User: What surface does this antibody Fv cover on its target, a GntR family transcriptional regulator from Actinomycetota?

Target sequence: MNGGVVEIVLSNSSGVPLYEQITSQIRAAILTGQLPEGAPLVSLRQLARDLQVSLITVTRAYNDLAAEELITNVPGKGSYVLPVNRAAAQASARATVRDQLTRTVSTAHTAGLALSDVRDLLEEVWNENQRG

Starting Fv: VH: EVKLHQSGAELVNPGASVKISCKAPGYILGSLAMEWVKQRPGHGLEWIGEINLLSGKTNYNEKFKDKATFTADTSSNTAYMQLSSLTSDDSAVYYCAKGRAAYWGQGTTVTVSS VL: DIELTQSPSSMYASLGERVTITCKASQDIDDWLNWFQQKPGKSPKTLIYHADNLDDGVPSRFSGSGSGQDYSLIISSLEFEDMGIYYCLQNYKTPFTFGGGTKLELK

Modelled complex:
Amino acid sequence: MNGGVVEIVLSNSSGVPLYEQITSQIRAAILTGQLPEGAPLVSLRQLARDLQVSLITVTRAYNDLAAEELITNVPGKGSYVLPVNRAAAQASARATVRDQLTRTVSTAHTAGLALSDVRDLLEEVWNENQRG
Amino acid sequence: EVKLHQSGAELVNPGASVKISCKAPGYILGSLAMEWVKQRPGHGLEWIGEINLLSGKTNYNEKFKDKATFTADTSSNTAYMQLSSLTSDDSAVYYCAKGRAAYWGQGTTVTVSS
Amino acid sequence: DIELTQSPSSMYASLGERVTITCKASQDIDDWLNWFQQKPGKSPKTLIYHADNLDDGVPSRFSGSGSGQDYSLIISSLEFEDMGIYYCLQNYKTPFTFGGGTKLELK
């Protein structure tokens, strides 16, 4: 039900062009199923305003996604998510989760938390996200 | 049409607390930070801090860290700001803003009685 | 904290006049500078974001320019509905900070 909200976070210091930061995060959201097949994307202007970047930047990002056959741009109607290979989507989601857990574990290790503490937190967060 | 809806005006006693809400419409894709801003006549605009509507992560302006507390309800896309130990200096209009201050709520007037 | 110095603090201008309001940051903010307008009793309305991007629904007589530390808001031909207070805002680095405002009044 809540494939929900997909966050785009831009970094001024990453060395990666802004359009590529947008493209990579939308691509990941499509491949993991956060943005399901047929879902409309926000308009170019709305996203440009929301992210505080030029319309050219967002246009470039959407065109790159269309060239990768992840979305289709329909003139006058907007952009829509295309069907994806389910196995590839699940592999991408797993890789994303693993990367996030790596950062979480690093933080926990630095703070001196035990594995049991991290397990408890994971279960707590898991149960909170099932409410809805 | 992105509109932020804030809770109504508050008249409160000194020393009390108040909690202001800000409901955003659902976004499928975009920025998730909600900003809080204080406006007082003669003192301009002051950024109080922000909360991420998805993760709940907060970032407070040091000036306000002992005054304001942010929470969020991800399921309703609503942010909350609690102001504690109210004094006359806390009488102001408080705004929420989203999209790095691109979308502004209508404001909530807080008046601390004498 | 990044300080924004906005000039002038107030001004009078005639209809049709070109108006320029400036905002100087205490450090380079890489074009992360917004301009917004506020009318009495109303919430802020964004005019310009990221230094020179005109927000949706904002008349084309408004424009932004500048880079680094020095930014300007320009109204090419002042109209009656443009009266109010104008603010700059940097959203480059937290805490986000605001200019002191420019009150624009009809001469």

Reply: It covers two main patches: the target's N-terminal stretch from Val5 to Asn12, and the helix end and loop bearing Arg49, Asp50 and Gln52. Numbering is sequential along each chain, not an antibody scheme. Nothing here is assayed; all structures and binding effects are computed.

User: With the start as the reference, what about alanine in place of heavy-chain Gly30 and tyrosine in place of light-chain Asp55?

Reply: The pair is predicted to be harmful. Gly30 makes backbone hydrogen bonds with target Val6 and Ile8, and Asp55 salt-bridges target Arg49. The mutant has no reliable pose; crowding or the lost charge could be responsible.

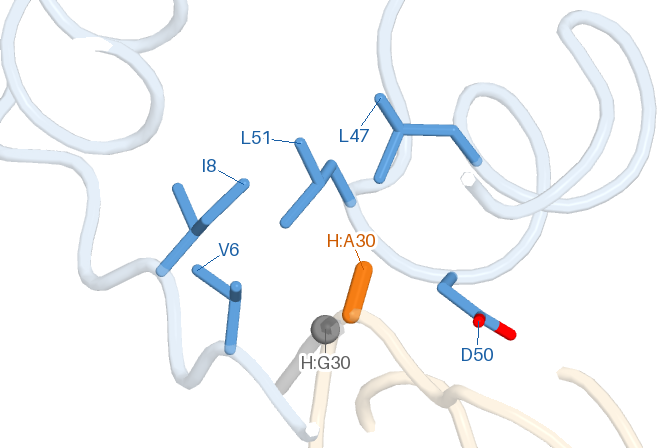
Alanine in place of heavy-chain Gly30 near target Val6 and Ile8, with the old side chain gray, the new orange and target residues blue. Each close-up shows one of several predicted models, with close polar atoms joined by dashes; the description keeps to bonds found in a majority of the models.

User: And arginine in place of light-chain Tyr49?

Reply: Predicted binding is reduced. This framework tyrosine lies against target Arg49 and Gln52, and the mutant cannot be placed confidently. The ring probably supplies a snug surface that arginine lacks.

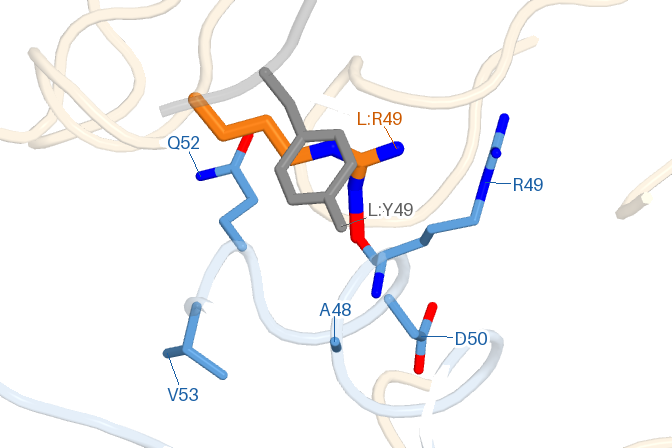
Arginine in place of light-chain Tyr49, near target Arg49 and Gln52.

User: How about isoleucine in place of heavy-chain Tyr27 and arginine in place of light-chain Lys93?

Reply: This is a predicted gain and becomes the reference. Tyr27 grazes target Val5, Gln46 and Asp50, isoleucine only Val5, and neither residue at 93 makes lasting contact. Light-chain Trp32 gains packing on target Leu18, but the cause is unclear.

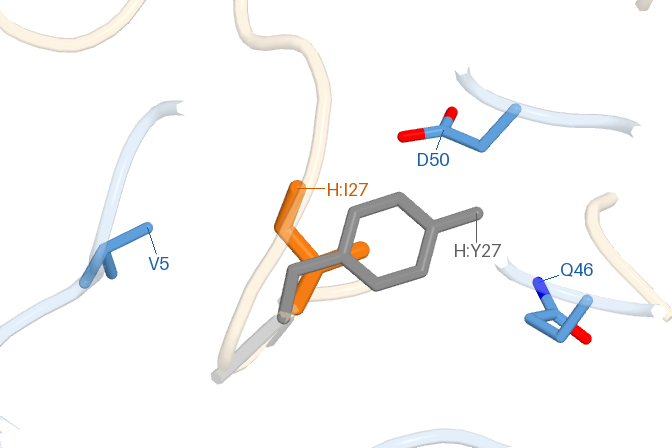
Isoleucine in place of heavy-chain Tyr27, near target Val5, Gln46 and Asp50.

User: Tryptophan in place of heavy-chain Ile27, with leucine in place of light-chain Tyr49?

Reply: The modelled interface deteriorates sharply, leaving no dependable pose. Ile27 only brushes target Val5, whereas Tyr49 covers target Arg49, Gln52 and Val53. Losing that ring is the likelier cause, though tryptophan's bulk may contribute.

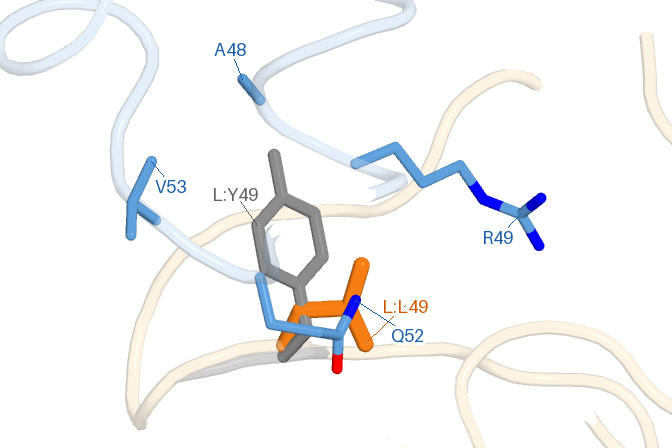
Leucine in place of light-chain Tyr49, overlaid on the reference pose near target Arg49, Gln52 and Val53.

User: What about leucine in place of heavy-chain Tyr103 and glutamate in place of light-chain Asp55?

Reply: That mutant is a poorer predicted binder. Glutamate keeps the salt bridge to target Arg49 and adds packing, but leucine loses the contact Tyr103 has with that arginine. The missing aromatic face may be the cost.

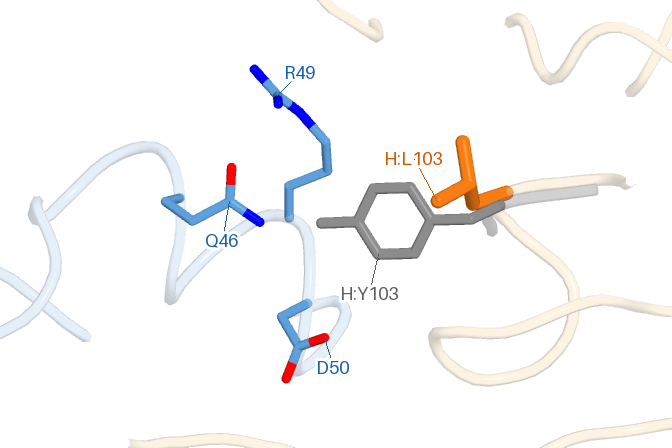
Leucine in place of heavy-chain Tyr103, near target Arg49 and Asp50.

User: Arginine in place of heavy-chain Lys57?

Reply: Predicted binding is essentially unchanged, so the reference stays. Neither side chain in this CDR-H2 position holds a target contact. Heavy-chain Tyr103 gains a hydrogen bond to the target Arg49 backbone, without evident benefit.

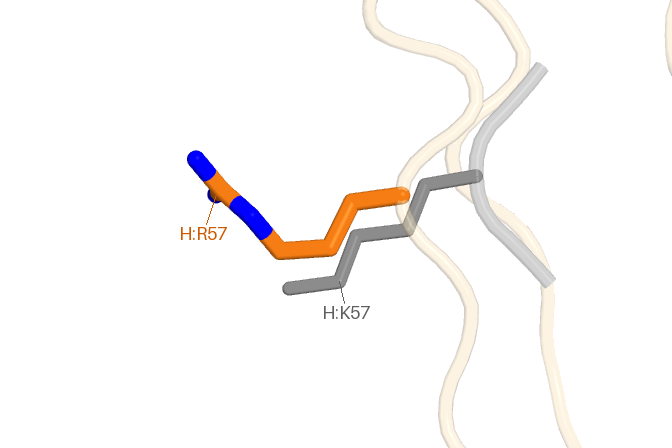
Arginine in place of heavy-chain Lys57, with no target residue close enough to draw.

User: And arginine in place of heavy-chain Ala102?

Reply: A large predicted loss follows. This CDR-H3 alanine rests against target Gln52, and with arginine the pose becomes uncertain. There is probably too little room for a long side chain.

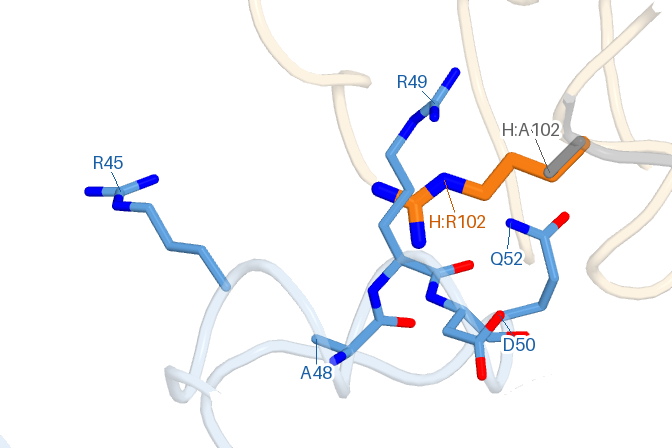
Arginine in place of heavy-chain Ala102, overlaid on the reference pose near target Arg49 and Gln52.

User: How do isoleucine in place of heavy-chain Gly30 and asparagine in place of heavy-chain Ala102 fare?

Reply: They are predicted to be very harmful, and no clear pose emerges. Both enlarge small residues, one paired with the backbone of target Val6 and Ile8, the other against target Gln52. Either could crowd the interface.

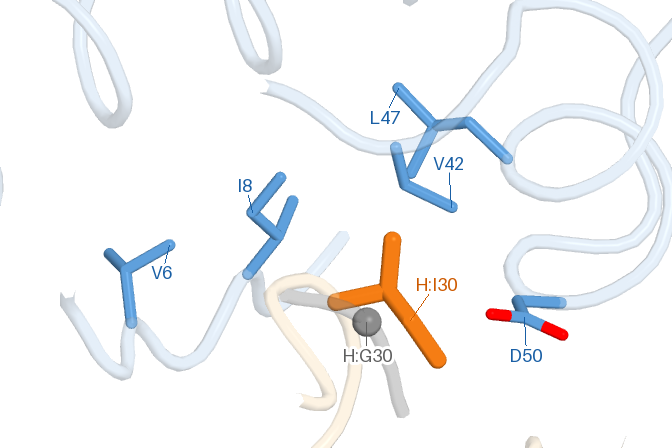
Isoleucine in place of heavy-chain Gly30, near target Val6 and Ile8.

User: Lysine in place of heavy-chain Ile28, with arginine in place of heavy-chain Asn52?

Reply: The modelled interface improves, making this the reference. Position 28 keeps its backbone hydrogen bond to target Val6. Arginine turns Asn52's hydrogen bond with target Glu7 into a salt bridge and reaches target Val9. That charge pairing plausibly helps, though neither substitution is tested alone.

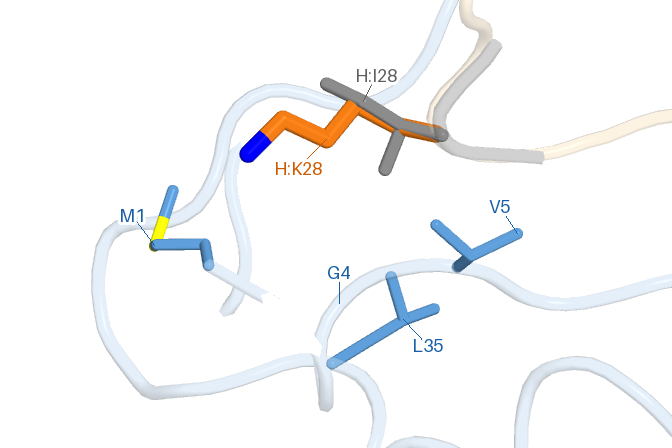
Lysine in place of heavy-chain Ile28, near target Met1, Gly4 and Val5.

User: What about valine in place of heavy-chain Leu32 and tryptophan in place of heavy-chain Tyr103?

Reply: The result is a predicted loss. Valine keeps leucine's contact with target Glu7 but loses target Val5, which heavy-chain Leu54 picks up. Tryptophan retains target Arg49 and adds Asp50. These contacts don't readily explain the decline.

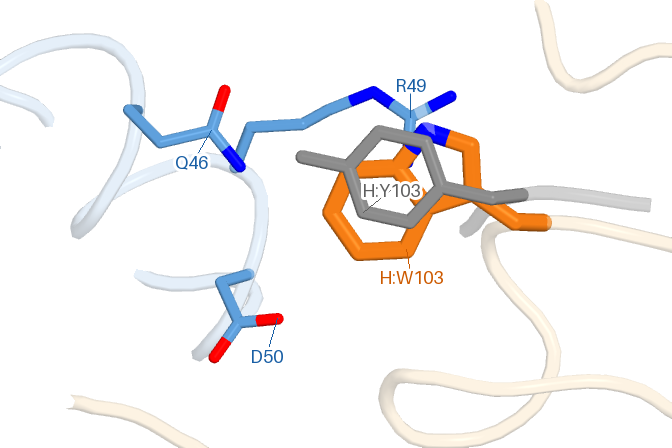
Tryptophan in place of heavy-chain Tyr103, near target Arg49 and Asp50.

User: Isoleucine in place of heavy-chain Lys28, plus proline in place of heavy-chain Leu32?

Reply: Predicted binding is greatly reduced, with no trustworthy pose. Isoleucine makes the same backbone bond to target Val6 in earlier designs, so suspicion falls on proline. It removes the leucine lying on target Val5 and Glu7 and may distort CDR-H1.

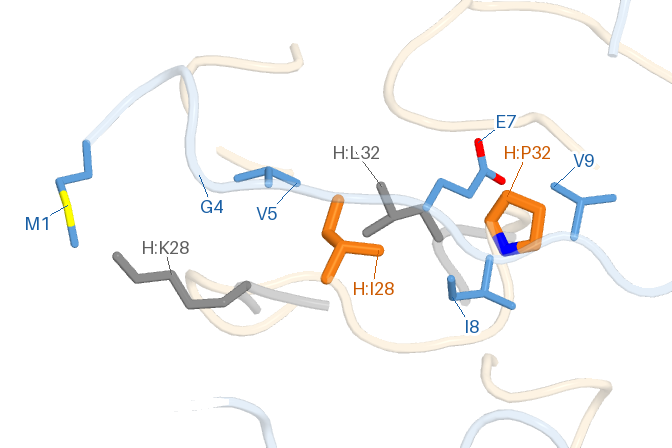
Isoleucine in place of heavy-chain Lys28 and proline in place of Leu32, overlaid on the reference pose near target Val5 and Glu7.

User: And valine in place of heavy-chain Lys28, with histidine in place of heavy-chain Gly30?

Reply: This is a much poorer predicted binder, lacking a settled pose. Both original residues hydrogen-bond to the target backbone, Lys28 at Val6 and Gly30 at Val6 and Ile8. Each Gly30 replacement so far accompanies a loss, suggesting no room for a side chain, although none is isolated.

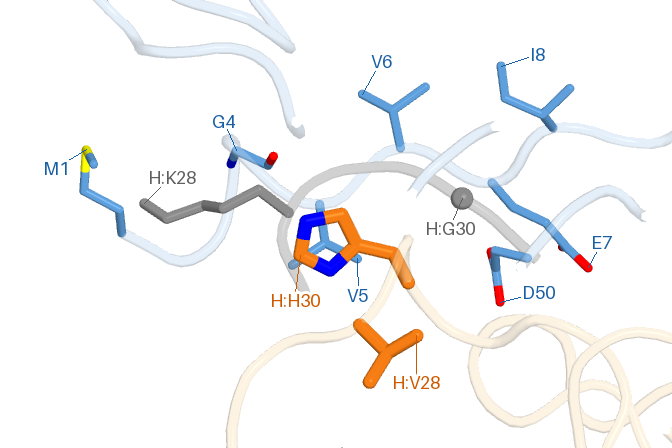
Histidine in place of heavy-chain Gly30 and valine in place of Lys28, overlaid on the reference pose near target Val6 and Ile8.

User: Threonine in place of heavy-chain Ser31 and threonine in place of light-chain Asn53?

Reply: The modelled interface deteriorates. Position 31 keeps its backbone hydrogen bond to target Asp50 and adds packing there, while heavy-chain Arg100 meets target Gln52. However, Asn53's contact with target Ser54 disappears, which may outweigh those additions.

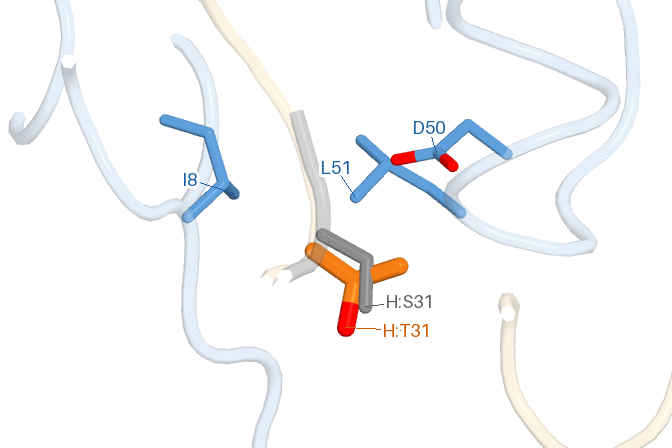
Threonine in place of heavy-chain Ser31, near target Ile8, Asp50 and Leu51.

User: What about asparagine in place of heavy-chain Ser31, alanine in place of heavy-chain Gly99 and threonine in place of light-chain Asn34?

Reply: Together they are predicted to be helpful, and all enter the reference. Alanine packs against target Asp50, which glycine only skims. Yet position 31 loses its hydrogen bond to Asp50, position 34 its bond to target Gln52, and heavy-chain Lys98 its salt bridge to Asp50. The contacts leave the gain largely unexplained.

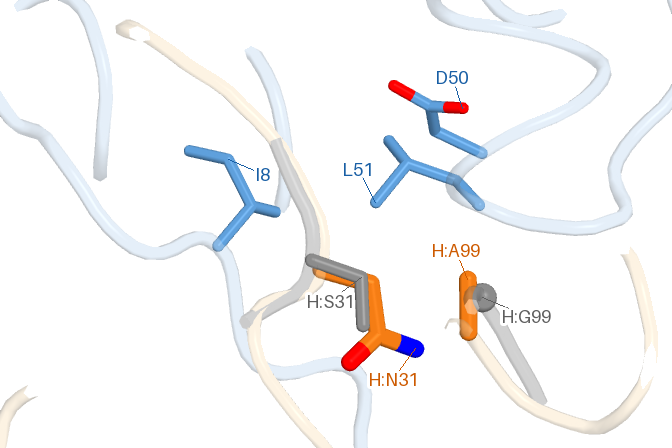
Asparagine in place of heavy-chain Ser31 and alanine in place of Gly99, near target Asp50 and Leu51.

User: Leucine in place of heavy-chain Ala101, with glycine in place of heavy-chain Ala102?

Reply: Predicted binding is improved, and both are kept. Position 101 has no stable target contact either way. Ala102 lightly touches target Arg49 and Gln52, glycine only Gln52. Heavy-chain Tyr103 gains a hydrogen bond to Arg49, perhaps because the loop settles differently.

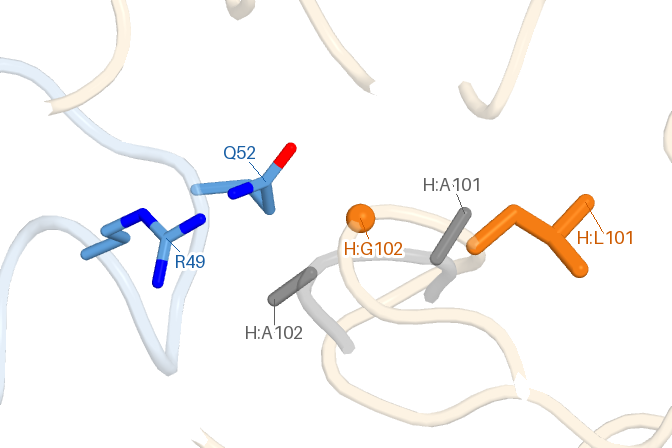
Glycine in place of heavy-chain Ala102 and leucine in place of Ala101, near target Arg49 and Gln52.

User: How about glutamate in place of heavy-chain Gly102 and phenylalanine in place of light-chain Tyr49?

Reply: They give a large predicted loss. Where glycine hardly makes contact, glutamate salt-bridges target Arg49 and hydrogen-bonds target Gln52, while phenylalanine keeps tyrosine's packing on target Gln52 and Val53. Contacts alone therefore mislead; crowding at 102 or the missing hydroxyl might be responsible.

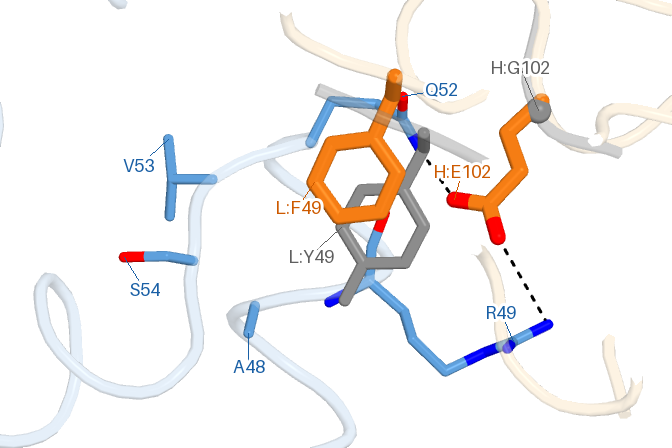
Phenylalanine in place of light-chain Tyr49 and glutamate in place of heavy-chain Gly102, near target Arg49, Gln52 and Val53.

User: And isoleucine in place of heavy-chain Met34?

Reply: It yields a better predicted binder and becomes the reference. Neither residue maintains target contact, but heavy-chain Lys98 regains its salt bridge to target Asp50, and heavy-chain Tyr103 hydrogen-bonds target Gln52. Isoleucine may act indirectly by supporting the loops.

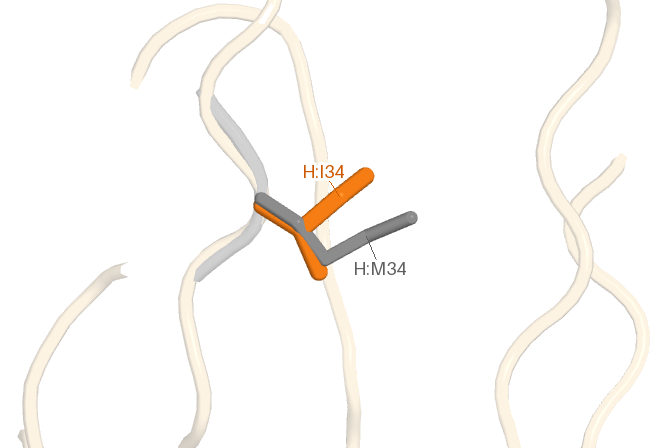
Isoleucine in place of heavy-chain Met34, with no target residue near enough to show.

User: Which design is best overall?

Reply: That one, a far better predicted binder than the start, with a confidently modelled interface.

Final Fv: VH: EVKLHQSGAELVNPGASVKISCKAPGIKLGNLAIEWVKQRPGHGLEWIGEIRLLSGKTNYNEKFKDKATFTADTSSNTAYMQLSSLTSDDSAVYYCAKARLGYWGQGTTVTVSS VL: DIELTQSPSSMYASLGERVTITCKASQDIDDWLTWFQQKPGKSPKTLIYHADNLDDGVPSRFSGSGSGQDYSLIISSLEFEDMGIYYCLQNYRTPFTFGGGTKLELK

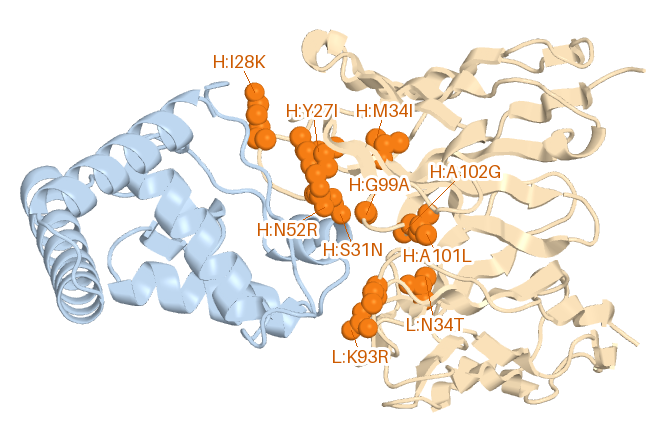
The whole final complex, target pale blue and binder pale orange, with side chains that differ from the start as orange spheres.

User: So what does this target want from a binder?

Reply: Along the target's N-terminal stretch, the predictions favor backbone pairing through heavy-chain positions 28 and 30, with glycine at 30. Heavy-chain Leu29 supplies hydrophobic contact with target Val6, Ile8, Ile26 and Val42, while heavy-chain Leu32 and Arg52 meet target Glu7.

At the second patch, they favor complementary charges: light-chain Asp55 and Asp56 for target Arg49, and heavy-chain Lys98 for target Asp50. Tyrosines at heavy-chain 103 and light-chain 49 flank target Arg49 and Gln52, and light-chain Trp32 and Tyr92 hold target Asn12. Behind the interface, heavy-chain 34 prefers isoleucine to methionine.

They disfavor anything larger than alanine at heavy-chain 102, replacing heavy-chain Gly30 or either flanking tyrosine, and proline at heavy-chain 32, though most of that evidence comes from combined substitutions.